The binder, a nanobody, covers two helices and the short loop between them on an ANR family transcriptional regulator from Gammaproteobacteria. This surface mixes methionine, leucine and alanine with charged and polar side chains. The structures and binding effects described here, however plausible, are only predictions.

Target sequence: MSRRPKVDRDVLEEAYRKAAETAAAMERSGNYARAGELWGEAAKQAVTLKQREWCNMRKTYCKTWQGKREKRQ

Starting nanobody: EVKLVESGGGLVQPGGSLRLSCAASGSISSLKYWGWYRQTPGKQRDLVADISRGGIILYGDSVKGRFTISRDNTKNTVYLQMNSLKPEDTAVYYCYGVDSVYELYWGQGTQVTVSS

Backbone model:
Amino acid sequence: MSRRPKVDRDVLEEAYRKAAETAAAMERSGNYARAGELWGEAAKQAVTLKQREWCNMRKTYCKTWQGKREKRQ
Amino acid sequence: EVKLVESGGGLVQPGGSLRLSCAASGSISSLKYWGWYRQTPGKQRDLVADISRGGIILYGDSVKGRFTISRDNTKNTVYLQMNSLKPEDTAVYYCYGVDSVYELYWGQGTQVTVSS
């Protein structure tokens, strides 16, 4: 992947931040279905492994709560 | 930037129908998700319906079969046809959208009241 040194990290970080912030806002609004999809998109924008792991954890959380919110535990 | 303006709310009797409209300024072809939430006092917003850019529609379980979402790209508008309305549908209905760079937009909300 020889193109990685040419990509502006600040541009990548801003793309990640926007995607993650929107996923979080969607999660706070209770739309776990779309929030989970948006966390998946944020994971693709992640610059660090820590960011990717966080997004995947939130995606799993949204998937879990999507089922529980629409039916009783 | 996208701006969303709702219209069509009001008071209706149980069993009645309403059609909500949400007009967008800006390019609606860039919206990844576009649709409707509703909120009753003291509760979180619940998905009513939305449609993805690829045409995949989600409905909330309580409105499935009674509400229909559609979009008209030539008018930059998304519609919510609400049939067989019940008192439980009483809420503020919000239009929302997410664009291709993941920016989230909300409309100001329109009140729908279902009461005899």
């Amino acid at each position: 992947m020889s193109r990685r040194p040419k990509v502006d990290r600040d541009v990548l970080e801003e793309a990640y931040r926007k995607a993650a912030e929107t996923a979080a806002a969607m999660e706070r609004s209770g739309n776990y279905a779309r929030a989970g999809e948006l966390w998946g998109e944020a994971a693709k924008q992640a610059v660090t492994l820590k960011q990717r792991e966080w997004c995947n954890m939130r995606k799993t959380y949204c998937k879990t709560w999507q089922g529980k919110r629409e039916k009783r535990q | 930037e996208v701006k969303l303006v709702e219209s069509g709310g009001g008071l209706v009797q149980p069993g009645g129908s309403l059609r909500l409209s949400c007009a967008a300024s800006g390019s609606i072809s860039s919206l990844k998700y576009w649709g409707w939430y509703r909120q009753t006092p003291g509760k979180q917003r619940d998905l009513v319906a939305d449609i993805s850019r690829g045409g995949i529609i989600l409905y909330g379980d309580s409105v499935k079969g009674r509400f229909t979402i559609s979009r008209d790209n030539t008018k930059n508008t998304v519609y919510l046809q609400m049939n067989s309305l019940k008192p439980e549908d009483t809420a503020v209905y919000y239009c929302y959208g997410v664009d291709s760079v993941y920016e989230l937009y909300w409309g100001q909300g329109t009140q729908v009241t279902v009461s005899s």

Numbering runs sequentially along each chain, without an antibody scheme. Every substitution is in the binder, and each variant is built on the best design so far, the current lead.

The first variant is S52->W in CDR2, where serine only grazes target R34. Against the current lead, it is predicted to be a far poorer binder. No reliable binding mode emerges, perhaps because tryptophan is too bulky here.

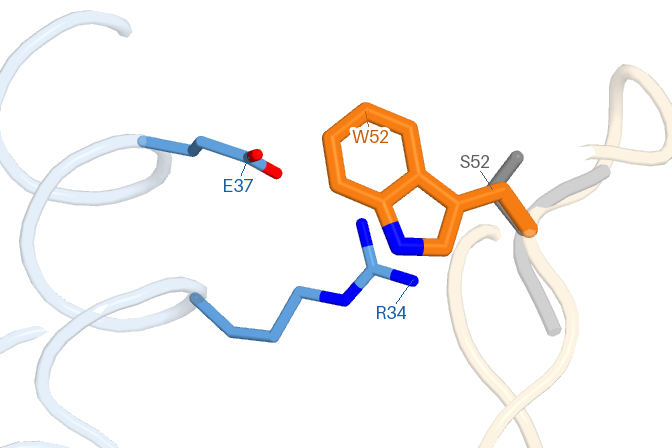
S52->W is overlaid on the earlier pose near target R34 and E37, with the old side chain gray, the new one orange and target residues blue. Only one of the repeated predictions is pictured each time, with dashes for its possible hydrogen bonds; the description keeps to bonds found in a majority of the models.

Next, L58->W in CDR2 accompanies Y96->W in CDR3. The leucine rests against target R34 and the tyrosine against target M26. This variant is expected to bind much less tightly and has no dependable placement. Either large ring could crowd the interface.

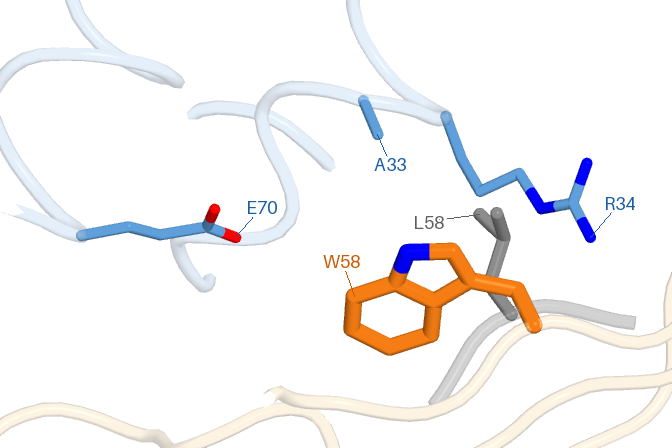
L58->W is overlaid on the earlier pose near target A33, R34 and E70.

L58->I reshapes the same leucine beside target R34. In the model, it roughly matches the current lead and is not kept. Isoleucine also lies against R34, suggesting that the two similarly sized hydrocarbons do the same job.

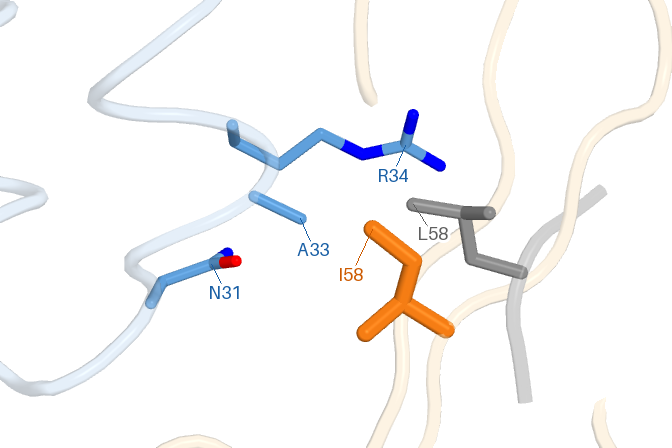
L58->I is shown with target N31, A33 and R34.

Y33->S in CDR1 comes with D50->S in CDR2. The tyrosine contacts target R34 and L38 and hydrogen-bonds to E37, while the aspartate forms a salt bridge with R34. With both serines, the binder likely ranks far below the current lead. Its position becomes uncertain, plausibly because serine supplies neither the ring's surface nor the charge.

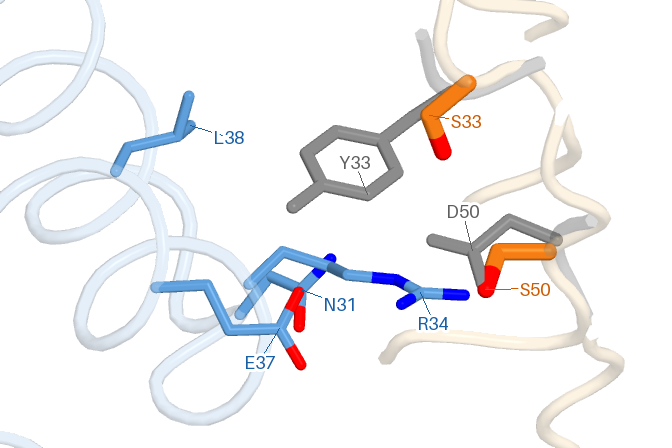
Y33->S and D50->S are overlaid on the earlier pose near target N31, R34, E37 and L38.

D50->S alone removes the carboxylate paired with target R34. It is predicted to weaken binding greatly, again leaving no trustworthy complex. Since this substitution suffices, the salt bridge is probably an anchor, and the preceding pair says little about binder Y33.

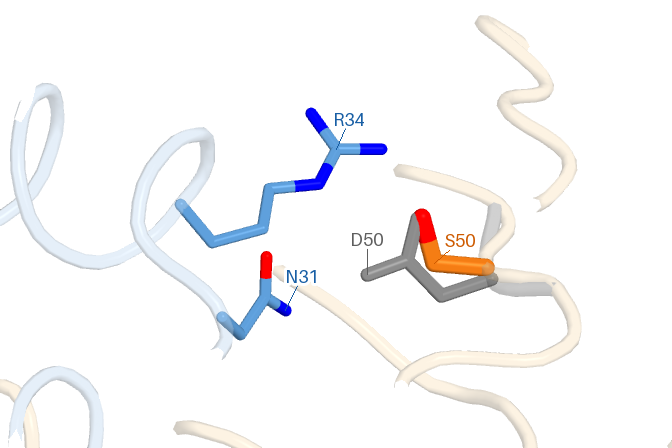
D50->S is overlaid on the earlier pose near target N31 and R34.

In CDR3, Y102->F is paired with E103->I. The tyrosine touches target A19 and E41, hydrogen-bonding to E41 and, through a backbone interaction, to T22. The glutamate forms a salt bridge with target K18. Against the current lead, the pair is predicted to give a poorer binder. Phenylalanine keeps everything except the E41 hydrogen bond, isoleucine merely leans on K18, and binder L104 gains contact with T22. Either lost polar interaction could account for the decline.

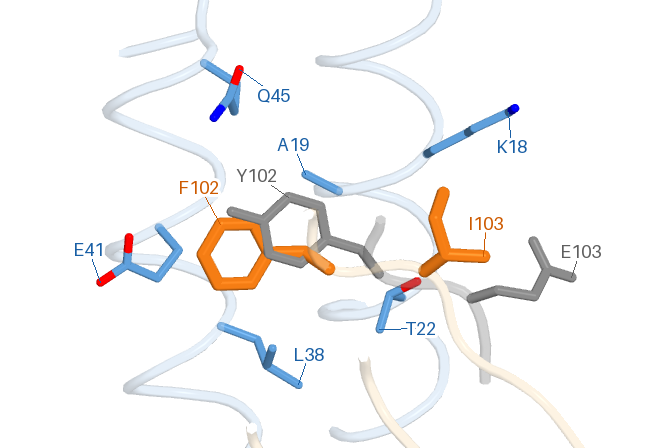
Y102->F and E103->I are shown with target K18, A19, T22, L38, E41 and Q45.

L58->Y and Y102->R replace the leucine at target R34 and the ring at target A19 and E41. The variant is computed to bind much less tightly, and the model cannot place it convincingly. Arginine might seem suited to E41, but losing the flat ring or adding bulk at binder position 58 may outweigh that attraction.

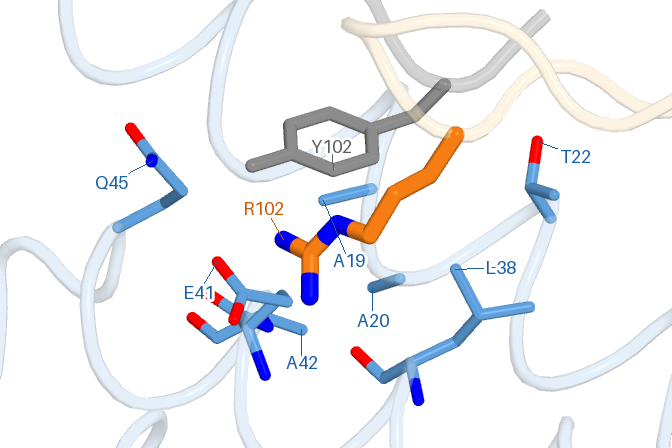
Y102->R is overlaid on the earlier pose near target residues including A19, T22, L38 and E41.

E103->L changes only the glutamate paired with target K18. It is predicted to underperform the current lead by a wide margin, with no settled binding mode. Both hydrophobic replacements thus point to the value of the charge, although the contacts do not explain why the isoleucine variant suffers less.

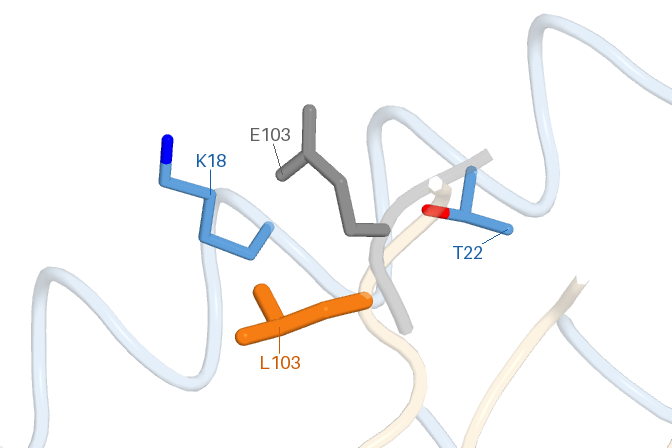
E103->L is overlaid on the earlier pose near target K18 and T22.

Y33->R replaces the ring at target R34, E37 and L38, and L104->R replaces the CDR3 leucine against target M26. With these arginines, the binder likely ranks far lower. No credible complex results. One charge could repel R34, and the other could be ill suited to the methionine.

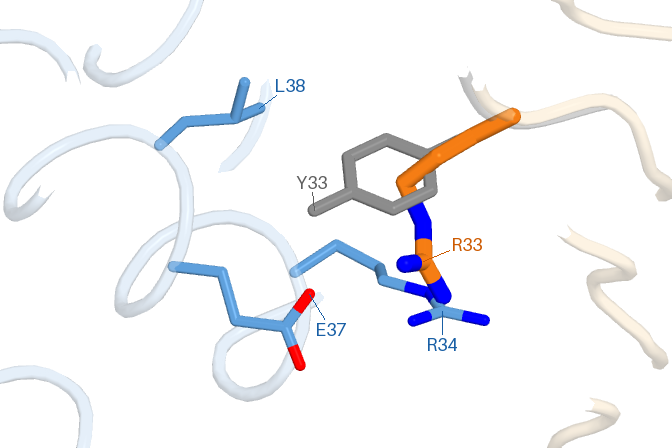
Y33->R is overlaid on the earlier pose near target R34, E37 and L38.

Y33->M and L58->E alter two residues that lie against target R34, the tyrosine also bonding to target E37. Together they sharply weaken predicted binding and leave the placement unresolved. Methionine cannot reproduce the hydroxyl's hydrogen bond, but the glutamate may share the blame.

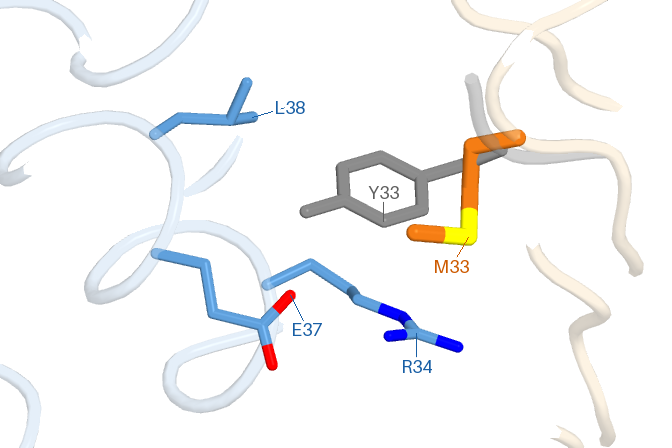
Y33->M is overlaid on the earlier pose near target R34, E37 and L38.

L58->N puts a small amide in place of the leucine against target R34. It is predicted to make a better binder and becomes the current lead. Asparagine hydrogen-bonds to target N31 in the loop, an interaction unavailable to leucine or isoleucine that may explain the gain.

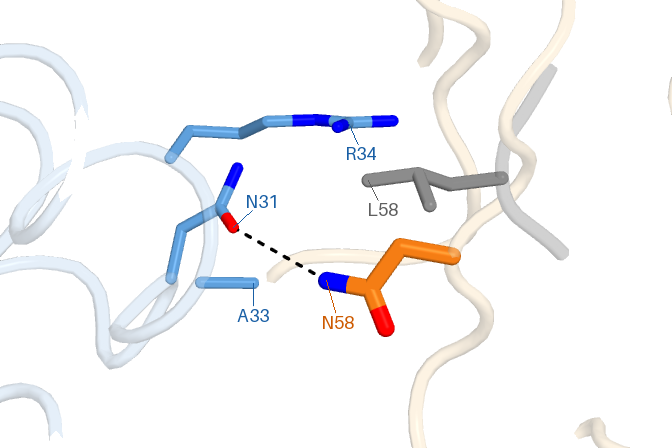
L58->N is shown with target N31, A33 and R34.

N58->I replaces that partner of target N31, while L104->R replaces the leucine on target M26. The variant is expected to bind far less tightly than the current lead and lacks a reliable placement. Isoleucine was about as good as leucine earlier, so suspicion falls mainly on the arginine, though it is never tested alone.

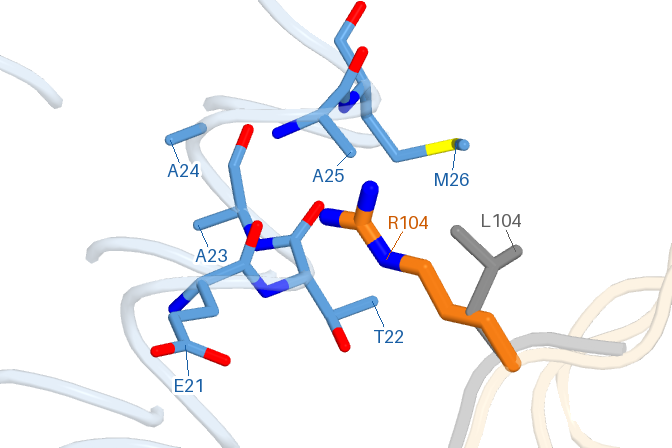
L104->R is overlaid on the earlier pose near target residues including T22, A25 and M26.

K32->R in CDR1 accompanies I56->S in CDR2. The lysine has no steady target contact, and the isoleucine has a backbone hydrogen bond to target R34. This variant outperforms the current lead in the model, and both substitutions carry forward. Serine keeps the backbone bond and adds another hydrogen bond to R34, while arginine just brushes target E41. The added bond is a plausible cause, but the two effects cannot be separated.

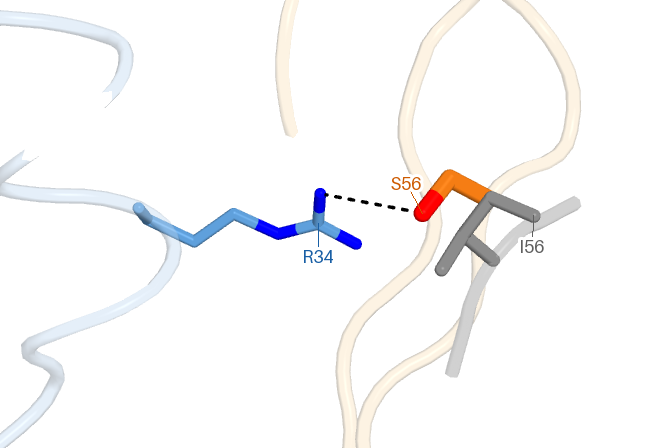
I56->S is shown with target R34.

V98->I and Y102->F both lie in CDR3. Valine touches target T22. Tyrosine now contacts target K18, A19, E41 and Q45, retaining its hydrogen bonds to T22 and E41. With this pair, the binder likely ranks higher, and it becomes the current lead. Isoleucine reaches T22, M26 and L38. Phenylalanine contacts A19, L38 and E41 and keeps the T22 backbone bond, but loses K18, Q45 and the E41 hydrogen bond. Fuller hydrophobic packing may be responsible, though neither substitution is isolated. The tyrosine hydroxyl appears dispensable in this setting.

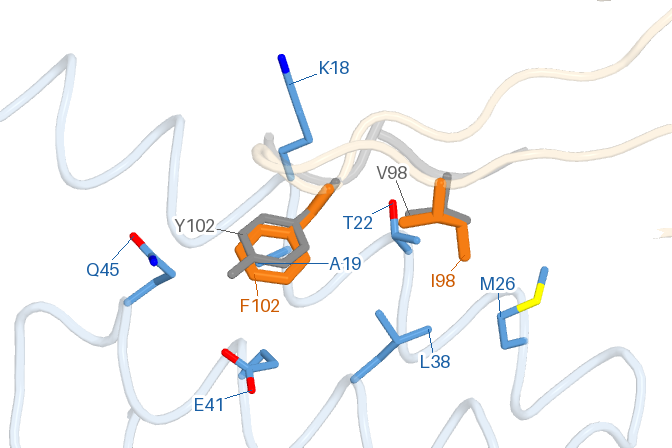
V98->I and Y102->F are shown with target K18, A19, T22, M26, L38, E41 and Q45.

V101->G removes a CDR3 side chain that only skims target K18. It has little effect on predicted binding and is not adopted. Glycine is similarly marginal, and binder F102 picks up contact with K18, so the valine probably contributes little.

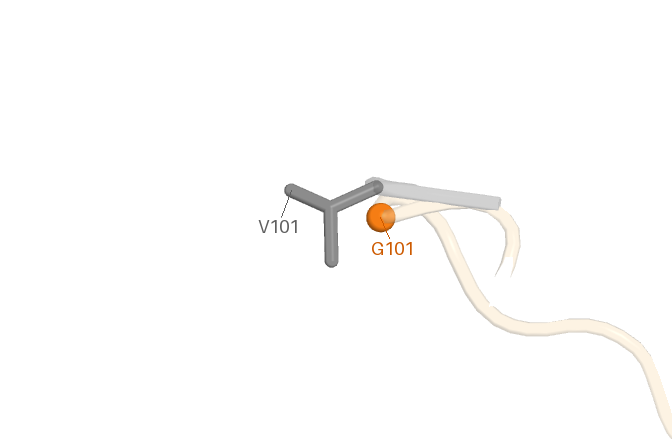
V101->G is shown with no target residue close enough to be drawn.

N58->F is combined with E103->L. By now the asparagine makes only glancing contact with target A33 and R34, while the glutamate lies against target K18 in a salt bridge. Against the current lead, the pair is predicted to leave a far poorer binder, with no convincing complex. E103->L was very damaging alone, so the phenylalanine's effect remains unknown.

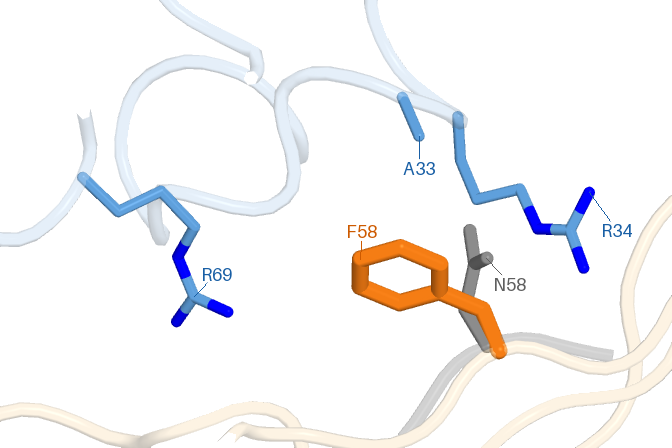
N58->F is overlaid on the earlier pose near target A33, R34 and R69.

The best design overall carries K32->R, I56->S, L58->N, V98->I and Y102->F. It is predicted to bind far better than the starting nanobody, with a confidently modelled interface.

Final nanobody: EVKLVESGGGLVQPGGSLRLSCAASGSISSLRYWGWYRQTPGKQRDLVADISRGGSINYGDSVKGRFTISRDNTKNTVYLQMNSLKPEDTAVYYCYGIDSVFELYWGQGTQVTVSS

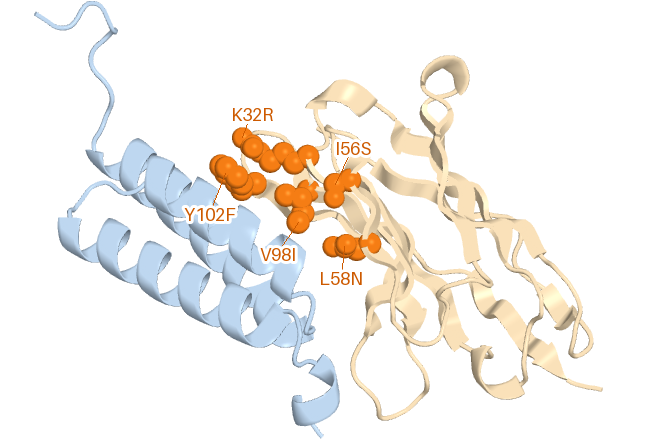
The final complex shows the target in pale blue, the binder in pale orange and the side chains that differ from the start as orange spheres.

For this target, the predictions favor a hydrophobic center flanked by salt bridges. Binder D50 should stay acidic to meet target R34, as should binder E103 to meet target K18. Between them, binder Y96, I98, F102 and L104 cover target A19, T22, M26 and L38 with aromatic and aliphatic side chains. Binder Y33 supplies a ring against target R34 and L38 and a hydroxyl for E37, although it is only ever changed in pairs. Framework Y37, never varied, contacts target M26 and hydrogen-bonds to S29 and N31.

Small polar residues are favored at binder position 58 and, less certainly, 56, although the bond from N58 to target N31 does not persist in the final model. Binder position 101 tolerates losing its side chain. The clearest things to avoid are removing either acidic anchor and placing tryptophan at binder position 52. Paired substitutions also caution against large rings at binder position 58, tryptophan at 96, and arginine at 33, 102 or 104.